Scientist: The target is Cullin-3: MSVLEEGLVIMMLGERVRKARQKVAAKQGESDPERKETRQKVDDDRKHEIEAAIVRIMKSRKKMQHNVLVAEVTQQLKARFLPSPVVIKKRIEGLIEREYLARTPEDRKVYTYVA

The starting nanobody, numbered sequentially, is: QVQLQESGGGLVQAGGSLRLSCAASERIVRYYAMGWFRQGPGKEREFAAAINPIIDKTYYADSVKGRFTISRDNDKNTVYLQMNSLKPDDTAVYYCAAGKNLKPSEVSRPEKYSYWGQGTQVTVSS

Backbone model:
């Protein structure tokens, strides 16, 4: 794994690579760092693609109910990979924490675009 | 490990143009906030321009707005700063920086960026 373990530039990552939301049943690897690093990079890329889709949709729609947003994200991404609703929700929560989205005061399952 | 390498600095006369490039060692330009910061003689490092790929938005310091343009090439994993109508006050070391998971309000704050290039000198003569 860890092309970054080889002592690279100053700002060495504290980035922990970890596997959490695999659609594929993950075998805990024997410790093959290269395979583990590759899987982690794929997972990170997918998380970013989900976030980008969420933001693209919300930037256009401005306000959406959770279930409708999940359906639209899934529709946009299905040709590339099938995101799980649990992962989509986690990405939405992260975007709220990072102030790209907010929940409405009157209904916590409705989001607004605030970025 | 993310490494950033700036290029394209140099000496140019006022009114001239330069294009800076920042190549990243990993595929991050599509996903990370990418920023250009500069430090003139005797000054603190200051924000010049940034791009937030999550919302596809560019940001500029007032001092450079209209003259500088930040852009990116995701396939080459490279970000650019086109600097036009250069003034002596633009003389500085220009740094490329990358930040993961920045808030929209954070893209102009250098302390929020985790990865930095070594900088490239731009000198604008009268």
């Amino acid at each position: 794994m860890s092309v970054l373990e080889e002592g690279l530039v100053i700002m060495m990552l504290g980035e922990r690579v970890r596997k959490a939301r695999q659609k594929v049943a993950a075998k805990q690897g024997e410790s093959d760092p290269e395979r583990k690093e590759t899987r982690q990079k794929v997972d990170d890329d997918r998380k970013h693609e989900i976030e980008a889709a969420i933001v693209r949709i919300m930037k256009s729609r401005k306000k959406m109910q959770h279930n409708v947003l999940v359906a639209e994200v899934t529709q946009q991404l299905k040709a590339r990979f099938l995101p799980s609703p649990v992962v989509i929700k986690k990405r939405i929560e992260g975007l709220i924490e990072r102030e790209y989205l907010a929940r409405t005061p009157e209904d916590r399952k409705v989001y607004t675009y605030v970025a | 490990q993310v490494q950033l390498q700036e290029s394209g600095g140099g000496l140019v006369q006022a009114g001239g143009s330069l294009r800076l490039s920042c190549a990243a060692s990993e595929r991050i330009v599509r996903y990370y906030a990418m920023g250009w910061f500069r430090q003139g003689p005797g000054k603190e490092r200051e924000f010049a321009a940034a791009i937030n790929p999550i919302i596809d938005k560019t940001y500029y310091a007032d001092s450079v707005k209209g003259r500088f343009t930040i852009s990116r090439d995701n396939d080459k994993n490279t970000v650019y700063l086109q600097m036009n109508s250069l003034k002596p006050d633009d003389t500085a070391v220009y740094y490329c920086a990358a930040g993961k998971n920045l808030k929209p309000s954070e893209v102009s704050r250098p302390e929020k960026y985790s990865y930095w290039g070594q900088g490239t000198q731009v000198t604008v003569s009268s």

Colleague: All structures and outcomes here are computed rather than measured, so every effect on binding is a prediction.

Scientist: What does P104H do in the binder's CDR3?

Colleague: It ranks worse. Pro104 rests against target Tyr100 and Ala115. Histidine keeps both contacts, reaches target Glu99 and adds a backbone hydrogen bond with Tyr100, but the binder shifts. Those added contacts don't explain the decline. Proline stays.

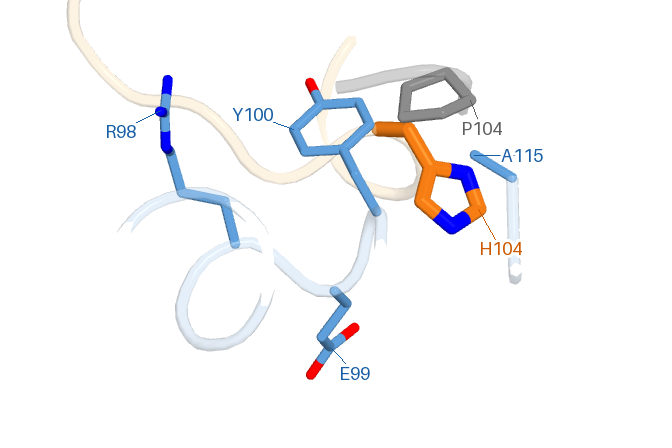
P104H near target Arg98, Glu99, Tyr100 and Ala115, with the old side chain gray, the new one orange and target residues blue. Here and below, any dashes link polar atoms that lie close in one sampled model; the text goes by what most predictions agree on, which may be fewer bonds.

Scientist: What about Y31N+I55N, in CDR1 and CDR2?

Colleague: That variant comes out ahead and becomes the parent sequence. Binder Tyr31 lies against target Asp45 and His48, whereas Asn31 hydrogen-bonds to Asp45 and still meets His48. Binder Asn55 keeps target Tyr100 and trades isoleucine's contacts with Val55 and Ala115 for a backbone hydrogen bond with Lys59. The pose moves, and binder Lys103 stops packing against target Glu99. Small amides may suit these polar partners, but neither substitution can be credited alone.

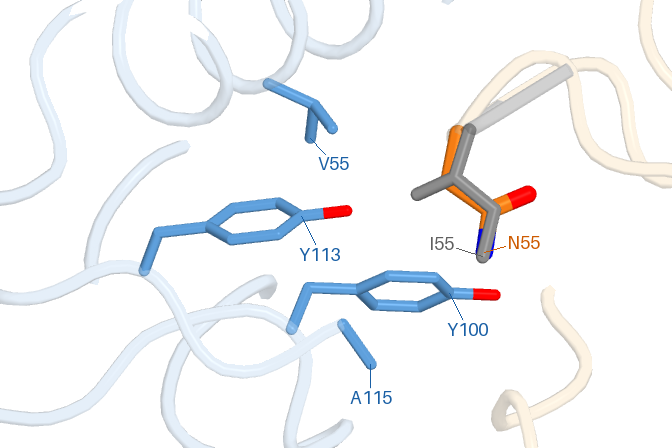
I55N beside target Val55, Tyr100, Tyr113 and Ala115.

Scientist: And N31Y+I54F?

Colleague: It falls far behind in the prediction. In the parent sequence, Asn31 bonds to target Asp45, and CDR2's Ile54 touches target Tyr100. The variant cannot be placed reliably, so crowding by the aromatic rings is only a guess.

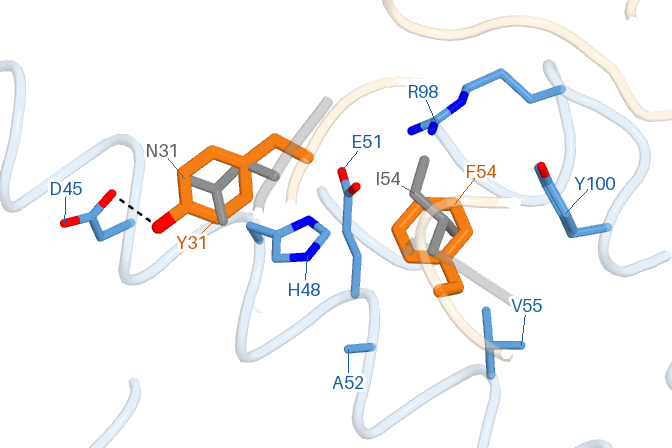
N31Y+I54F with target Asp45, His48, Glu51, Val55 and Tyr100.

Scientist: How does R27E+I54G fare?

Colleague: Far worse, with no dependable pose. Arg27 in CDR1 has no stable target contact beforehand, while glycine removes the side chain that meets target Tyr100. The charge reversal, the lost packing or both could be responsible.

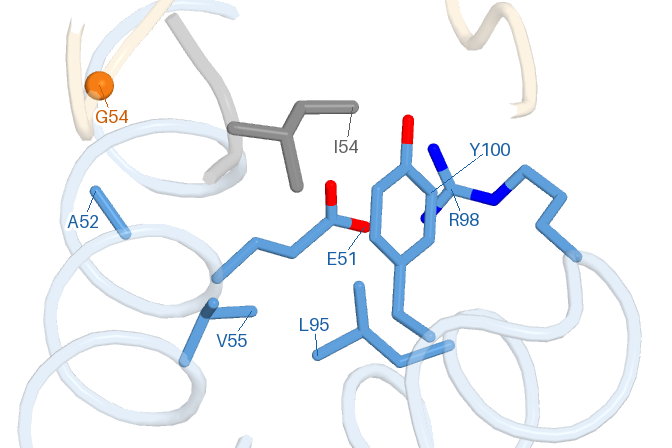
I54G laid onto the earlier pose, near target Glu51, Val55 and Tyr100.

Scientist: What happens with N31Q+P104G?

Colleague: This too ranks far worse, and its placement is uncertain. Glutamine lengthens the side chain that bonds to target Asp45, and glycine removes the ring lying against target Tyr100 and Ala115. CDR3 may also loosen, but the effects cannot be separated.

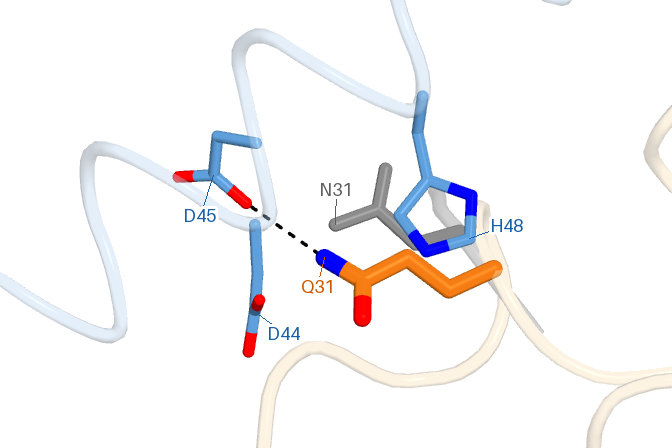
N31Q near target Asp44, Asp45 and His48.

Scientist: And I54L+Y115V?

Colleague: It comes out about level, so the parent sequence stands. Binder Leu54 keeps target Tyr100 and also reaches Glu51, Ala52 and Val55. Binder position 115, in CDR3, makes no lasting contact as tyrosine or valine. Leucine seems tolerated, at least in this pairing.

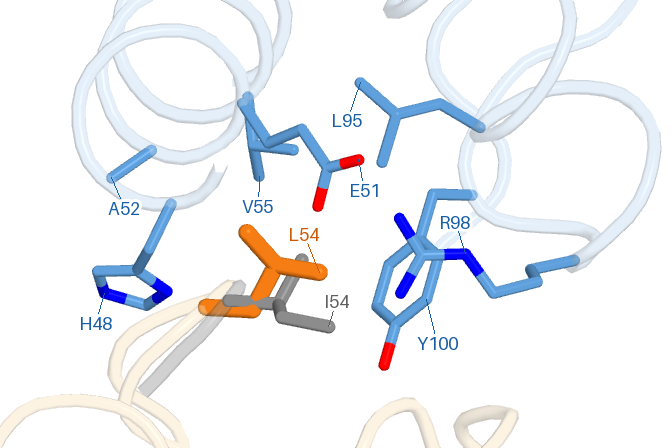
I54L among target Glu51, Ala52, Val55 and Tyr100.

Scientist: What does D56G do in CDR2?

Colleague: The variant ranks worse. Binder Asp56 only grazes target Lys59, and glycine has no consistent contact. Losing a weak charge attraction or making the loop more flexible could account for it.

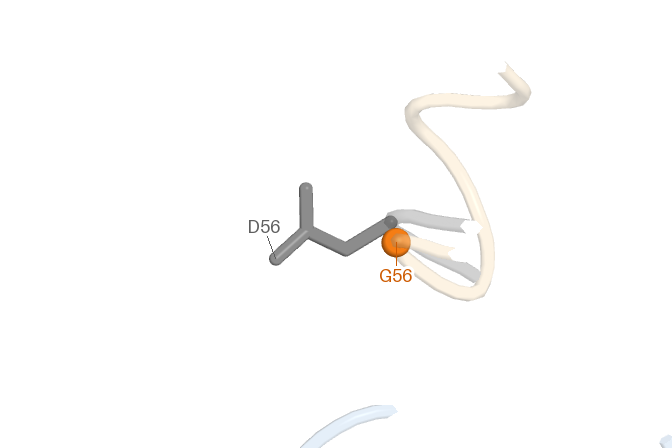
D56G, with no target residue close enough to draw.

Scientist: How about L102K in CDR3?

Colleague: It lands far behind. Either residue makes a backbone hydrogen bond with target Tyr100, but the binder repositions. Its Lys103 regains packing against target Glu99, while its Asn55 loses the bond with target Lys59. Leucine may support the loop's shape in a way a charged side chain cannot.

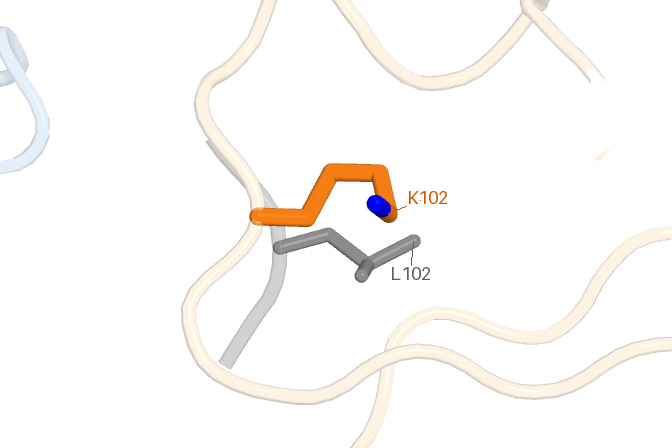
L102K, with no target residue near enough to show.

Scientist: And N31D?

Colleague: That ranks better and is carried forward. Binder Asp31 loses the hydrogen bond to target Asp45 and only brushes His48. In the shifted pose, binder Arg30 forms a salt bridge with Asp45 and leans on His48, and binder Pro53 gains a backbone hydrogen bond with target Tyr100. Binder Asn52 and Leu102 lose their bonds with Tyr100, as does Asn55 with target Lys59. The benefit plausibly comes from this rearrangement, perhaps prompted by repulsion between the aspartates.

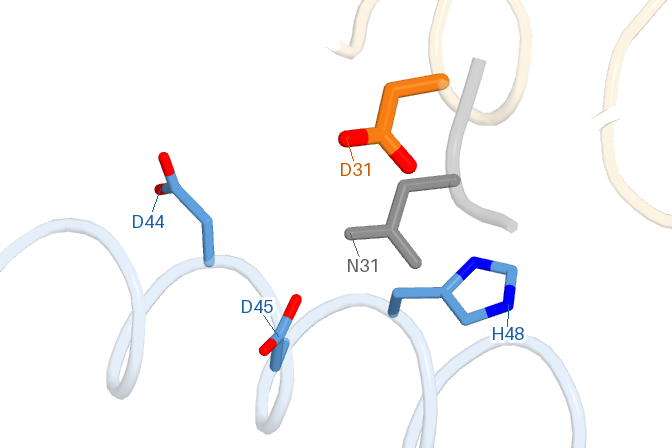
N31D beside target Asp44, Asp45 and His48.

Scientist: What does P104H do on this parent sequence?

Colleague: It comes out far behind. Binder Pro104 now sits against target Glu99. Histidine keeps that contact and adds hydrogen bonds with the same residue, so the contacts leave the drop unexplained.

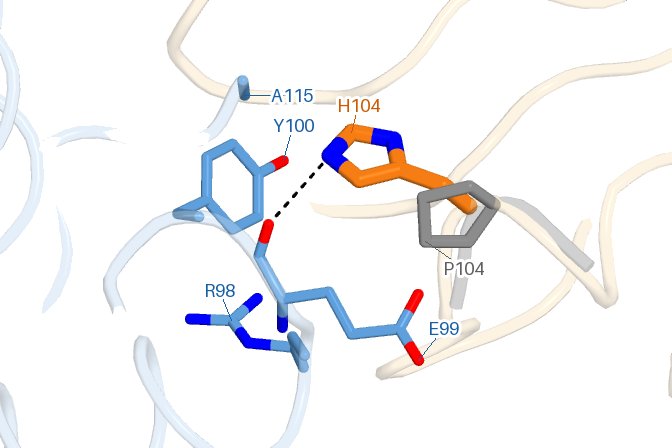
P104H near target Arg98, Glu99, Tyr100 and Ala115.

Scientist: And I54M?

Colleague: Methionine ranks worse. Binder Ile54 nestles against target Glu51, Val55 and Tyr100. Met54 adds target Ala52 and Leu95, and binder Lys100 no longer sits near the like charge of target Lys47. Despite those apparent gains, a branched, less flexible side chain may fit this largely hydrophobic patch better.

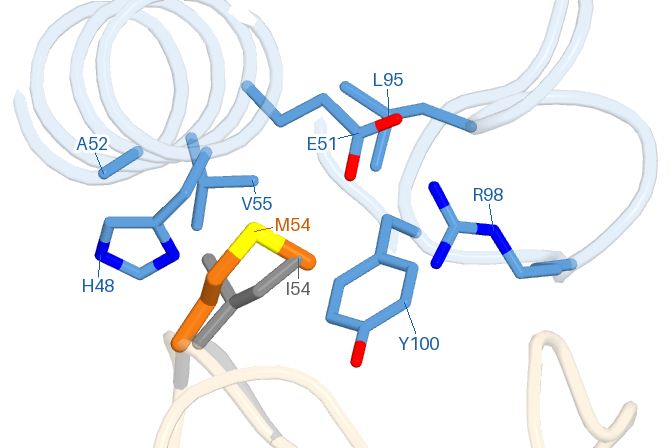
I54M among target Glu51, Ala52, Val55, Leu95 and Tyr100.

Scientist: How does P104Y compare?

Colleague: It ranks far worse. Tyrosine keeps proline's contact with target Glu99 and bonds backbone to backbone with target Arg98. Binder Lys100 again leaves target Lys47, but binder Asn101 loses its hydrogen bond to Arg98. That exchange doesn't clearly explain so large a drop.

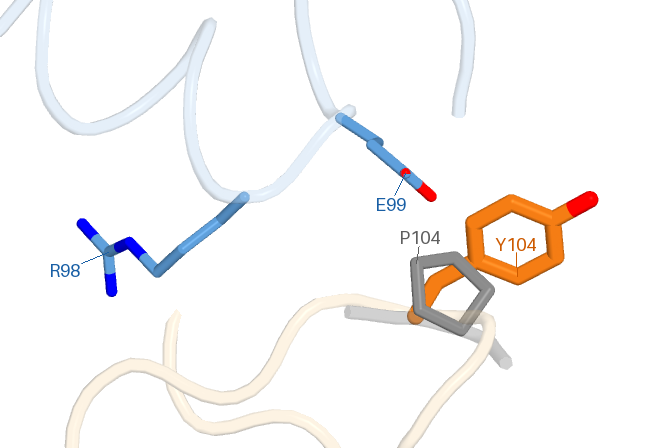
P104Y beside target Arg98 and Glu99.

Scientist: What about N52L+P104H, in CDR2 and CDR3?

Colleague: The pair comes out ahead and becomes the parent sequence. Binder residue 52 only skims target Tyr100, before and after. Where proline touched just Glu99, His104 makes backbone-mediated hydrogen bonds with target Arg98 and Glu99 and lies against Glu99, Tyr100 and Ala115. Binder Ser105 gains bonds with Glu99, and binder Lys103 meets Arg98. Binder Asn101 loses its bond to Arg98, and binder Lys100 moves off target Lys47.

P104H alone ranks far worse on the same parent sequence, so Leu52 may let CDR3 settle differently around histidine. No variant tests N52L alone.

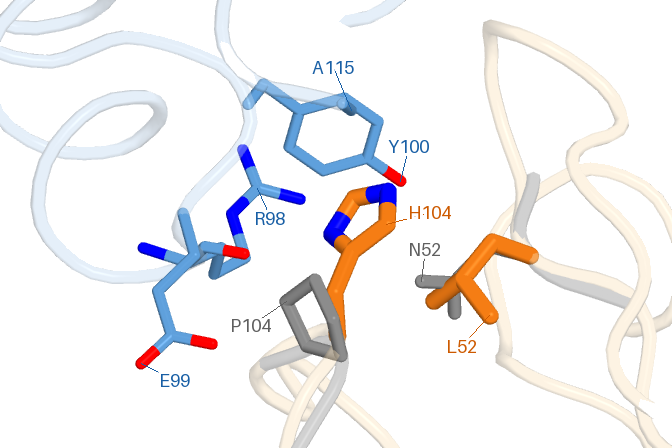
N52L+P104H near target Arg98, Glu99, Tyr100 and Ala115, with the old binder laid onto the new pose.

Scientist: And H104F?

Colleague: It comes out behind. Phenylalanine still touches target Tyr100 and Ala115 and keeps the backbone bond with Glu99, but loses the packing on Glu99 and the bonds with Arg98. Its ring has no hydrogen-bonding nitrogens, which suggests histidine's polarity matters in this setting.

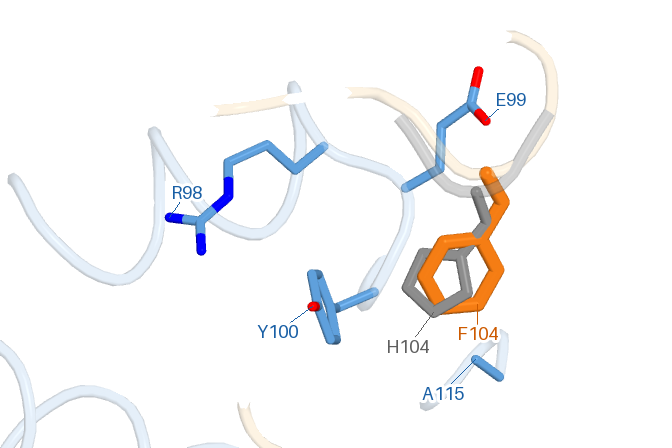
H104F beside target Arg98, Glu99, Tyr100 and Ala115.

Scientist: What does R30L+K103N do?

Colleague: It ranks far worse. Binder Leu30 keeps target His48 but loses the salt bridge with Asp45. Binder Asn103 keeps target Arg98 and Glu99 but loses Glu97, salt bridge included. The pose shifts, with binder His104 exchanging its backbone-mediated bonds for another bond to Glu99, and binder Lys57 bonding to target Ala115's backbone. The lost charge pairs are a likely cause, though their shares are unknown.

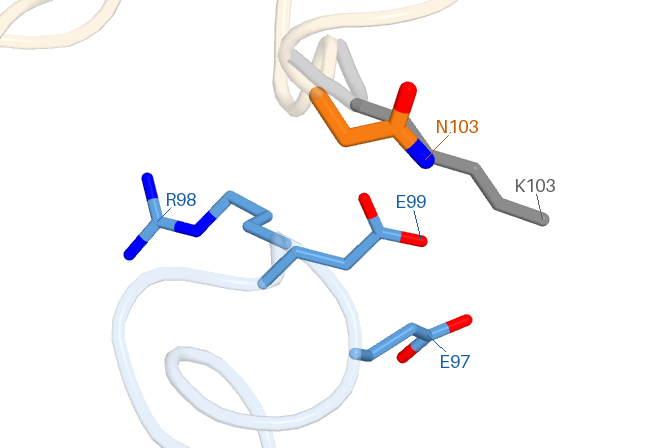
K103N near target Glu97, Arg98 and Glu99, with the old binder laid onto the new pose.

Scientist: Which design ranks best overall?

Colleague: The one carrying Y31D+N52L+I55N+P104H, which ranks far better than the start and has a confidently predicted interface: QVQLQESGGGLVQAGGSLRLSCAASERIVRDYAMGWFRQGPGKEREFAAAILPINDKTYYADSVKGRFTISRDNDKNTVYLQMNSLKPDDTAVYYCAAGKNLKHSEVSRPEKYSYWGQGTQVTVSS

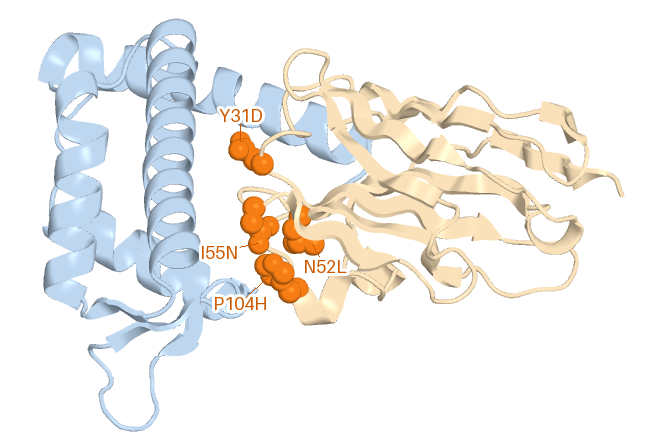
The final complex, with the target pale blue, the binder pale orange and side chains that differ from the start as orange spheres.

Scientist: What does this target want from a binder?

Colleague: The predictions favor positive side chains facing its acidic residues: binder Arg27 and Arg30 at target Asp45, and binder Lys103 at target Glu97. They favor a branched aliphatic residue at binder 54, against target Glu51, Val55 and Tyr100. Beside it, binder Pro53 makes a backbone bond with Tyr100, and the polar Asn55 bonds to target Tyr113. Binder His104 and Ser105 hydrogen-bond along target Arg98 and Glu99, with histidine favored only alongside binder Leu52. Aspartate is preferred at binder 31, despite little direct contact.

They disfavor lysine at binder 102, glycine at 56, methionine at 54, tyrosine or phenylalanine at 104, and removing the charges at 30 and 103 together. Extra contacts alone are a poor guide to predicted binding, so each substitution needs judging within the sequence that carries it.